Editing a Helical Minibinder Against an FCP1 Homology Domain

The starting design was a 66-residue minibinder with three helices, the first of which lay along the surface of its target, an FCP1 homology domain-containing protein from Spirochaetia. All structures and effects on binding described here were computed, not measured.

Target sequence: MKLVFDMDNTLSDDFGNKLRPGIKPLLERLKKEGHSLILWTNSGRARAIEILKRNELYEFFDTRIYREDYDPENKKLMKDISLIQADILIDDDPAEIAFNQKNKQKAILVKAYRGKEVETDEEETLKIYKAIQKVNKPFWLF

Starting design: NLERRAFRAYLALRRAIEDGNNSPTARFAARAARKLFLSLRRRYDDENGDDDDDDDRRRRRRRRRR

A model of the two together, with the target as the first chain:
Amino acid sequence: MKLVFDMDNTLSDDFGNKLRPGIKPLLERLKKEGHSLILWTNSGRARAIEILKRNELYEFFDTRIYREDYDPENKKLMKDISLIQADILIDDDPAEIAFNQKNKQKAILVKAYRGKEVETDEEETLKIYKAIQKVNKPFWLF
Amino acid sequence: NLERRAFRAYLALRRAIEDGNNSPTARFAARAARKLFLSLRRRYDDENGDDDDDDDRRRRRRRRRR
Repeated sequence: MKLVFDMDNTLSDDFGNKLRPGIKPLLERLKKEGHSLILWTNSGRARAIEILKRNELYEFFDTRIYREDYDPENKKLMKDISLIQADILIDDDPAEIAFNQKNKQKAILVKAYRGKEVETDEEETLKIYKAIQKVNKPFWLF
Repeated sequence: NLERRAFRAYLALRRAIEDGNNSPTARFAARAARKLFLSLRRRYDDENGDDDDDDDRRRRRRRRRR
């Protein structure tokens, strides 16, 4: 599948300083299972590249989409994943999730990661994986 | 489907340029595809522009730093 990940508050905290616990192993596993990973962020290109490279996430993504690519005038244009024929959006922003679901696309809302140490963050990464597997093989995962 | 085709063409051309296939023809084609895509997005945005007040409300999530 083509899996679209948001960056801020999905992969990392607000500043790109801490990664969501378990997020790198998740991305590694998804690639090993044959998924295509796409980054789609409303962050500016320079900021996003710096954060991705500093955290060693840059090479996980086959395609990287930044604000300048789809919303250069910062007009709140939505991440329409149908534009790239992607299968699932993983994002912490309820508006992005609702937009894609209204547009008949699969989307997984994640709890926003803010850099705090909480047990539920490791559970959130497991929930993301299980939700992806449910889309991929729904009758095998109940 | 023209919007989708333009965006995918843009992303493919951008990747080729980043990988070193940076000819004047490739740059021109990438700019043209991007311009076409963004023009089609503007028509869609104009049809849904009634939500401009949300910009003043602040998207509570997407802060560059703070």

On binder helix 1, F7 and L11 rested on a hydrophobic patch formed by target W40, I65, L83 and I84. Binder Y10 and R14 engaged target D69, and binder E18 paired with target R45. Helix 2 leaned against target Y70 and P72, while the arginine-rich helix 3 reached acidic residues elsewhere on the target.

Trial 1 tested R15N. If this edit was made, binding to the target was likely to be better. On helix 1, R15 had hydrogen-bonded to the backbone of target D62. N15 instead sat against target T63 and hydrogen-bonded to both the backbone and side chain of target R64. The binder shifted, bringing its F7 onto target Y70 and its L11 onto target D69, so the shorter side chain may have allowed closer seating. R15N was kept.

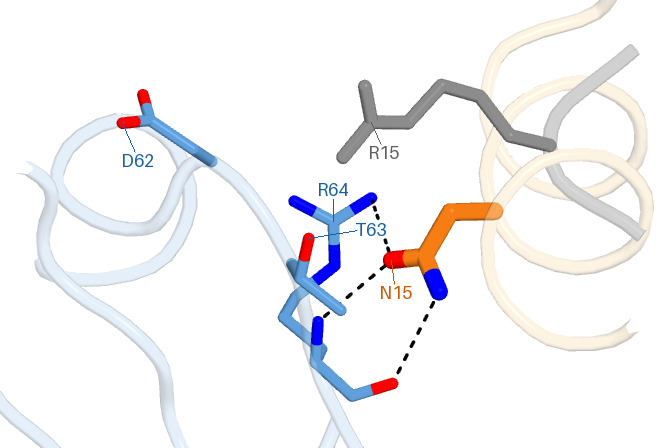
R15N beside target D62, T63 and R64, with the old side chain gray, the new one orange and target residues blue. These views use one predicted model apiece and draw its polar contacts as dashes; a bond that most other predictions lack is treated as absent in the text.

Trial 2 tested D52G. Binding-wise, the variant was predicted to be essentially unchanged from the best design so far. The binder moved, but neither residue at this helix 2 position made lasting contact with the target, which may explain the indifference. D52 stayed.

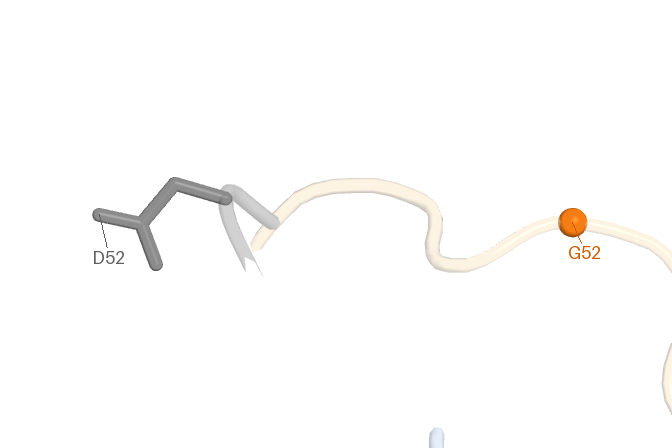
D52G, with the old binder overlaid on the new pose and no target residue near enough to draw.

In trial 3, R4Q+R8I likely favored complex formation. On helix 1, Q4 preserved the contact with target L83 and added a hydrogen bond to the backbone of target S82. I8 gave up arginine's hydrogen bond to target Q85 but remained against target I84, a natural partner for a branched hydrophobic side chain. Either edit could have been responsible, and both were carried forward.

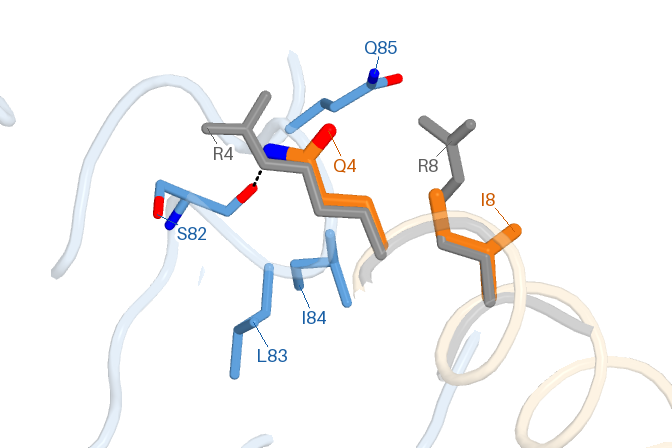
R4Q+R8I beside target S82, L83, I84 and Q85.

Trial 4 tested R64I in helix 3. With this edit, binding was likely to be poorer. Binder R64 had lain against target D8 and formed a salt bridge with it, whereas isoleucine found no steady partner. That attraction apparently mattered more than any repulsion from nearby target R47. The edit was dropped.

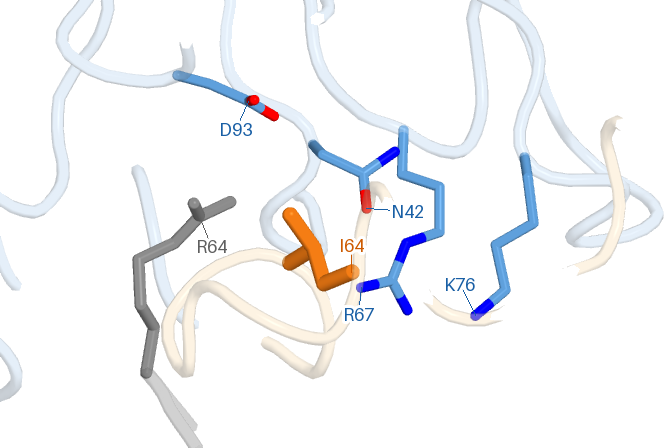
R64I with target N42, R67, K76 and D93, the old binder overlaid on the new pose.

Trial 5 tested F7W. Binding-wise, the variant was predicted to be severely impaired. Like phenylalanine, tryptophan touched target W40, Y70, L83 and I84, and it also reached target I65. However, the binder shifted and its L11 lost contact with target T63. The larger ring may have disturbed the seating of helix 1 despite covering more of the patch. F7 stayed.

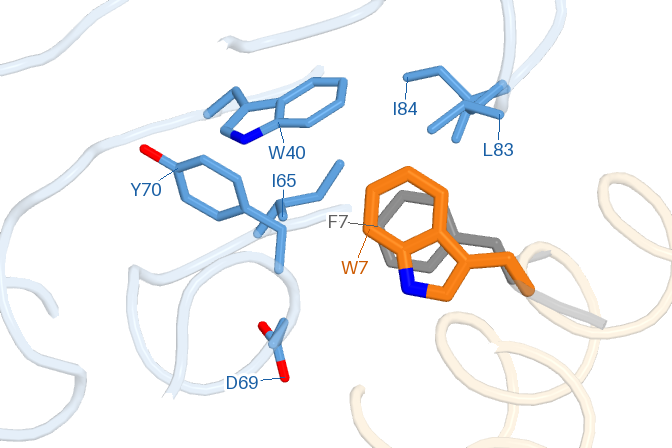
F7W among target W40, I65, D69, Y70, L83 and I84.

In trial 6, F7S likely disfavored complex formation, and strongly. The variant could not be placed reliably on the target, so its contacts were unknown. A small polar serine presumably could not cover the hydrophobic surface beneath phenylalanine. Together with F7W, this suggested a site sensitive to size in both directions. F7 was again retained.

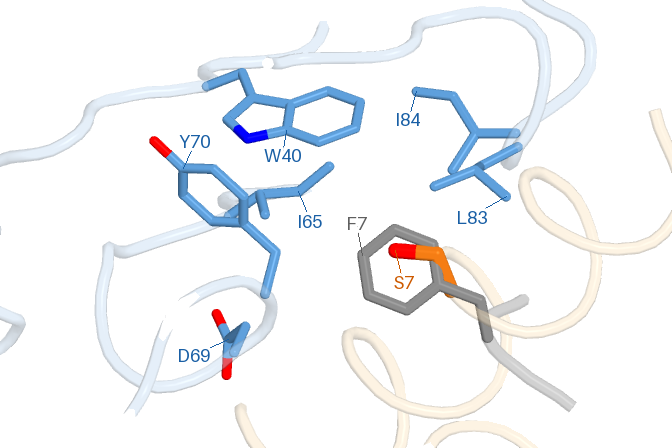
F7S overlaid on the earlier design's pose, with target W40, I65, D69, Y70, L83 and I84.

Trial 7 tested R14S. If this edit was made, binding was likely to be better. On helix 1, R14 had formed a salt bridge with target D69, hydrogen-bonded to the backbone of target R64 and touched target Y66, but it also sat near the positive charge of target R45. Serine only grazed target D69. As the binder resettled, its F7 gained contact with target I65 and its E18 with target R45, while its N15 traded a side-chain hydrogen bond to target R64 for packing. Relief of repulsion and crowding may have outweighed the lost bonds. R14S was kept.

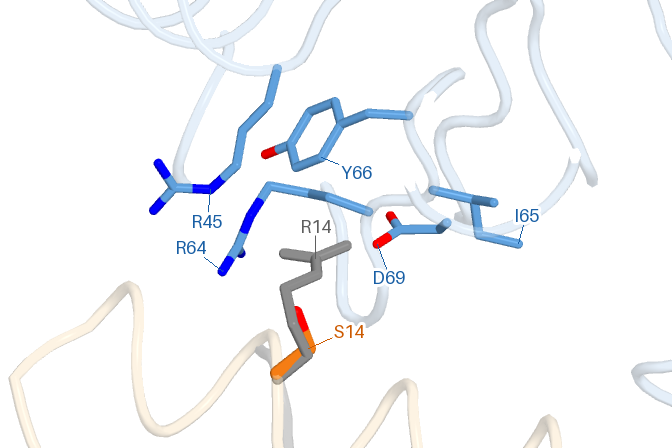
R14S beside target R45, R64, I65, Y66 and D69.

Trial 8 tested E18R+R63M. Binding-wise, the variant was predicted to be greatly impaired, and no dependable complex emerged. On helix 1, E18 had formed salt bridges with target R45 and R64 and hydrogen bonds with target Y58 and Y66, whereas binder R63 had no steady contact. Reversing a charge between two arginines was the likelier cause, though the edits were not separated. Both were discarded.

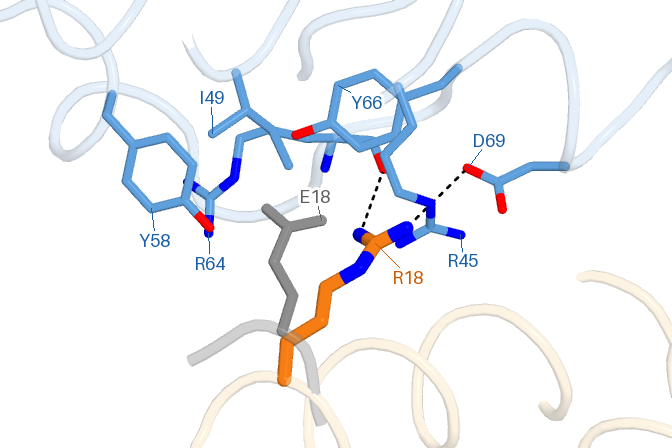
E18R with target R45, I49, Y58, R64, Y66 and D69.

In trial 9, R59K+R60I likely left complex formation unaffected. Binder position 59 had no lasting partner before or after, and I60 lost arginine's salt bridge with target E96. That helix 3 bridge therefore seemed to contribute little. Neither edit was adopted.

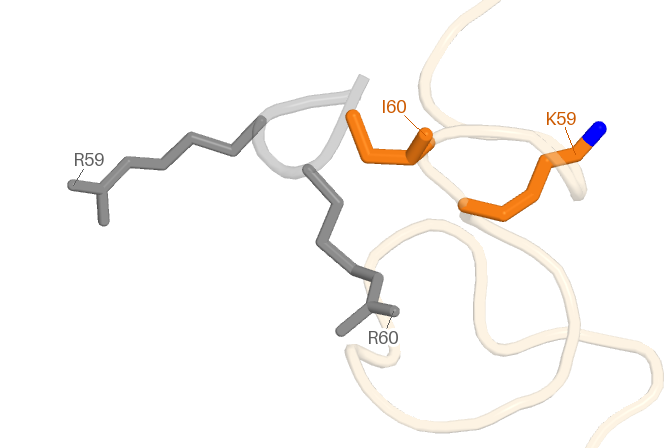
R59K+R60I, with the old binder overlaid on the new pose and no target residue near enough to draw.

Trial 10 tested L11Y. With this edit, binding was likely to be much poorer. Leucine had fitted against target T63, I65 and D69, but the tyrosine variant had no trustworthy placement. A longer, rigid ring with a polar tip was probably hard to accommodate beneath helix 1. L11 stayed.

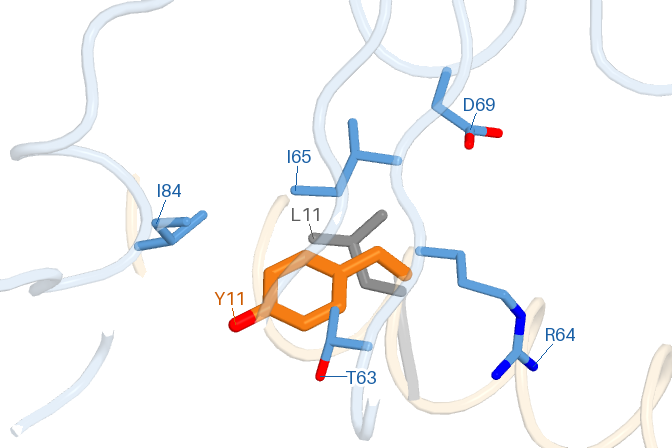
L11Y with target T63, R64, I65, D69 and I84.

Trial 11 tested F7W+R60S. Binding-wise, the variant was predicted to be badly impaired. W7 lost phenylalanine's contact with target W40, and S60 lost the salt bridge with target E96. Because F7W alone had been harmful and losing that bridge had been tolerated, tryptophan was the main suspect. Neither edit was kept.

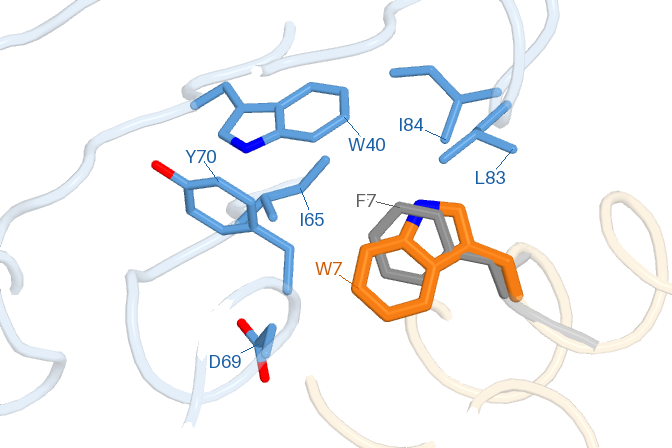
F7W with target W40, I65, D69, Y70, L83 and I84.

In trial 12, Y10R+R34H likely disfavored complex formation by a wide margin. Binder Y10 had rested on target D69 and hydrogen-bonded to it, while binder R34 had bonded to the backbone of target E68. The variant could not be positioned with confidence, so there were no new contacts to show which edit was at fault. The pair was rejected.

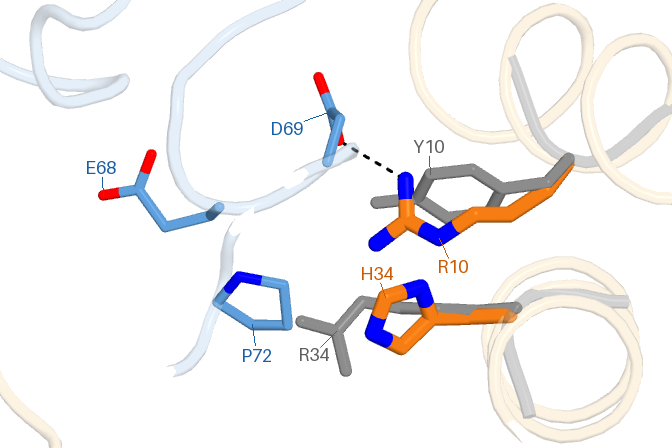
Y10R+R34H near target E68, D69 and P72.

Trial 13 tested R60K. If this edit was made, binding was likely to be comparable. Lysine retained the positive charge and formed a salt bridge with target D92 in place of target E96, apparently an even exchange. The best design so far kept R60.

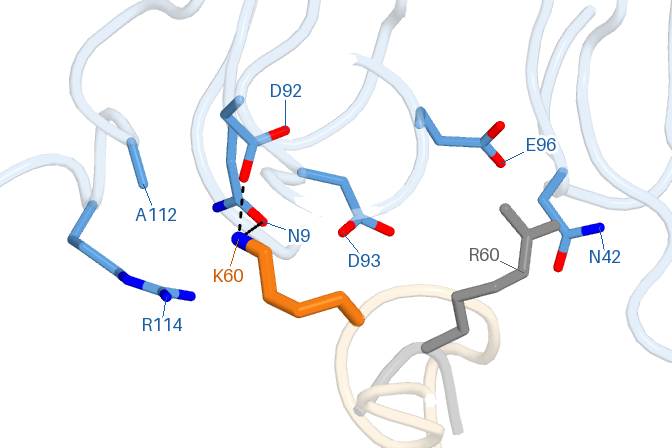
R60K with target N9, N42, D92, D93, E96, A112 and R114.

Trial 14 tested D19Q. Binding-wise, the variant was predicted to be impaired. On helix 1, D19 had hydrogen-bonded to target Y58 and formed a salt bridge with target R64. Neutral glutamine merely brushed both. Binder N15 regained a hydrogen bond to target R64, but this apparently could not replace the charge pairing. D19 stayed.

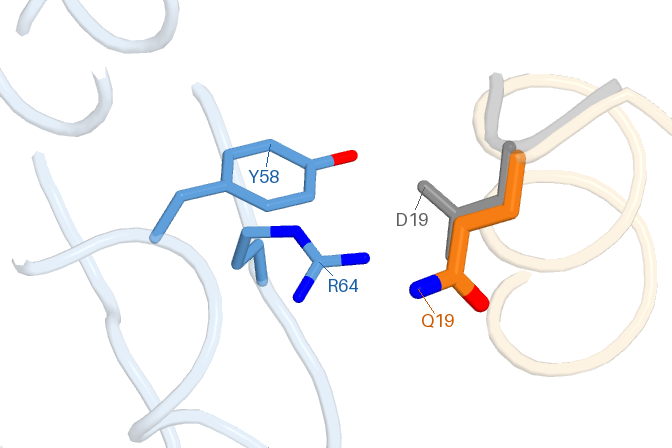
D19Q beside target Y58 and R64.

In trial 15, R34H alone likely favored complex formation. On helix 2, histidine preserved the hydrogen bond to the backbone of target E68, added one to the backbone of target D69 and settled against that residue. Its compact ring may have suited this stretch of backbone better than a long, flexible arginine. The result also implicated Y10R, alone or in combination, in trial 12. R34H was kept.

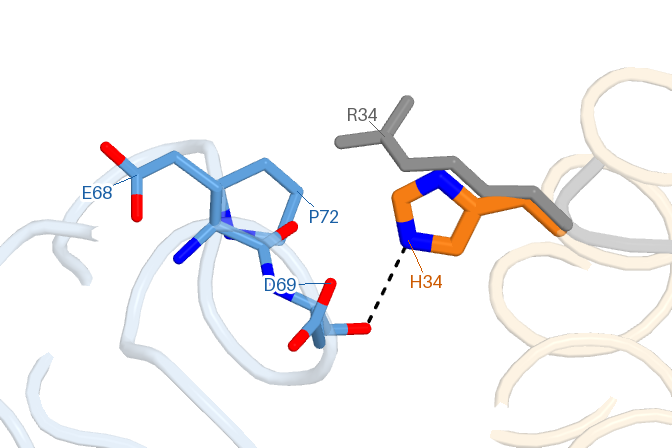
R34H beside target E68, D69 and P72.

Trial 16 tested E3M+R41K. With these edits, binding was likely to be better. On helix 1, M3 lay against target L83 as glutamate had, plausibly giving that leucine a more suitable nonpolar neighbor. On helix 2, K41 lost arginine's hydrogen bonds to the backbone of target Y70 and M78 and its contact with target L77, and only skimmed target L83. The contacts alone did not explain the gain, and neither edit was tested separately. Both were kept.

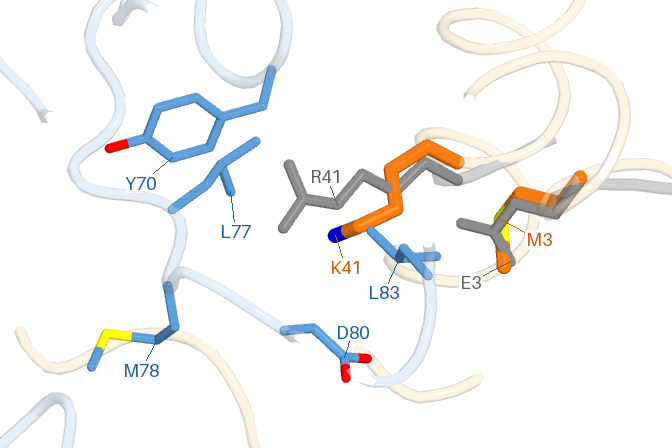
E3M+R41K with target Y70, L77, M78, D80 and L83.

The best design overall carried E3M+R4Q+R8I+R14S+R15N+R34H+R41K. It was predicted to bind far better than the starting design, with a confidently modelled interface.

Final design: NLMQRAFIAYLALSNAIEDGNNSPTARFAARAAHKLFLSLKRRYDDENGDDDDDDDRRRRRRRRRR

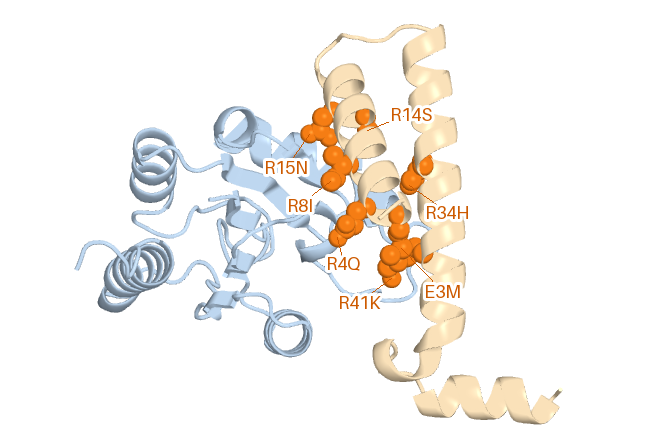
The whole final complex, with the target pale blue, the binder pale orange and side chains that differ from the start as orange spheres.

Against this target, the predictions favored a binder whose first helix carried most of the interface. Binder F7 and L11 supplied closely fitting hydrophobic side chains, flanked by M3, Q4 and I8 along target S82 to I84, although those three were introduced only in paired edits. Farther along, the predictions favored a small residue at binder position 14, a short amide at 15, and acids at 18 and 19 facing target R45, Y58 and R64. Around target D69, they favored the hydrogen-bonding rings of binder Y10 and H34. In helix 3, binder R64 was worth keeping, while position 60 appeared tolerant. The changes they argued against were tryptophan or serine at binder position 7, tyrosine at 11, loss of charge at 19 or 64, and probably arginine at 10 or 18.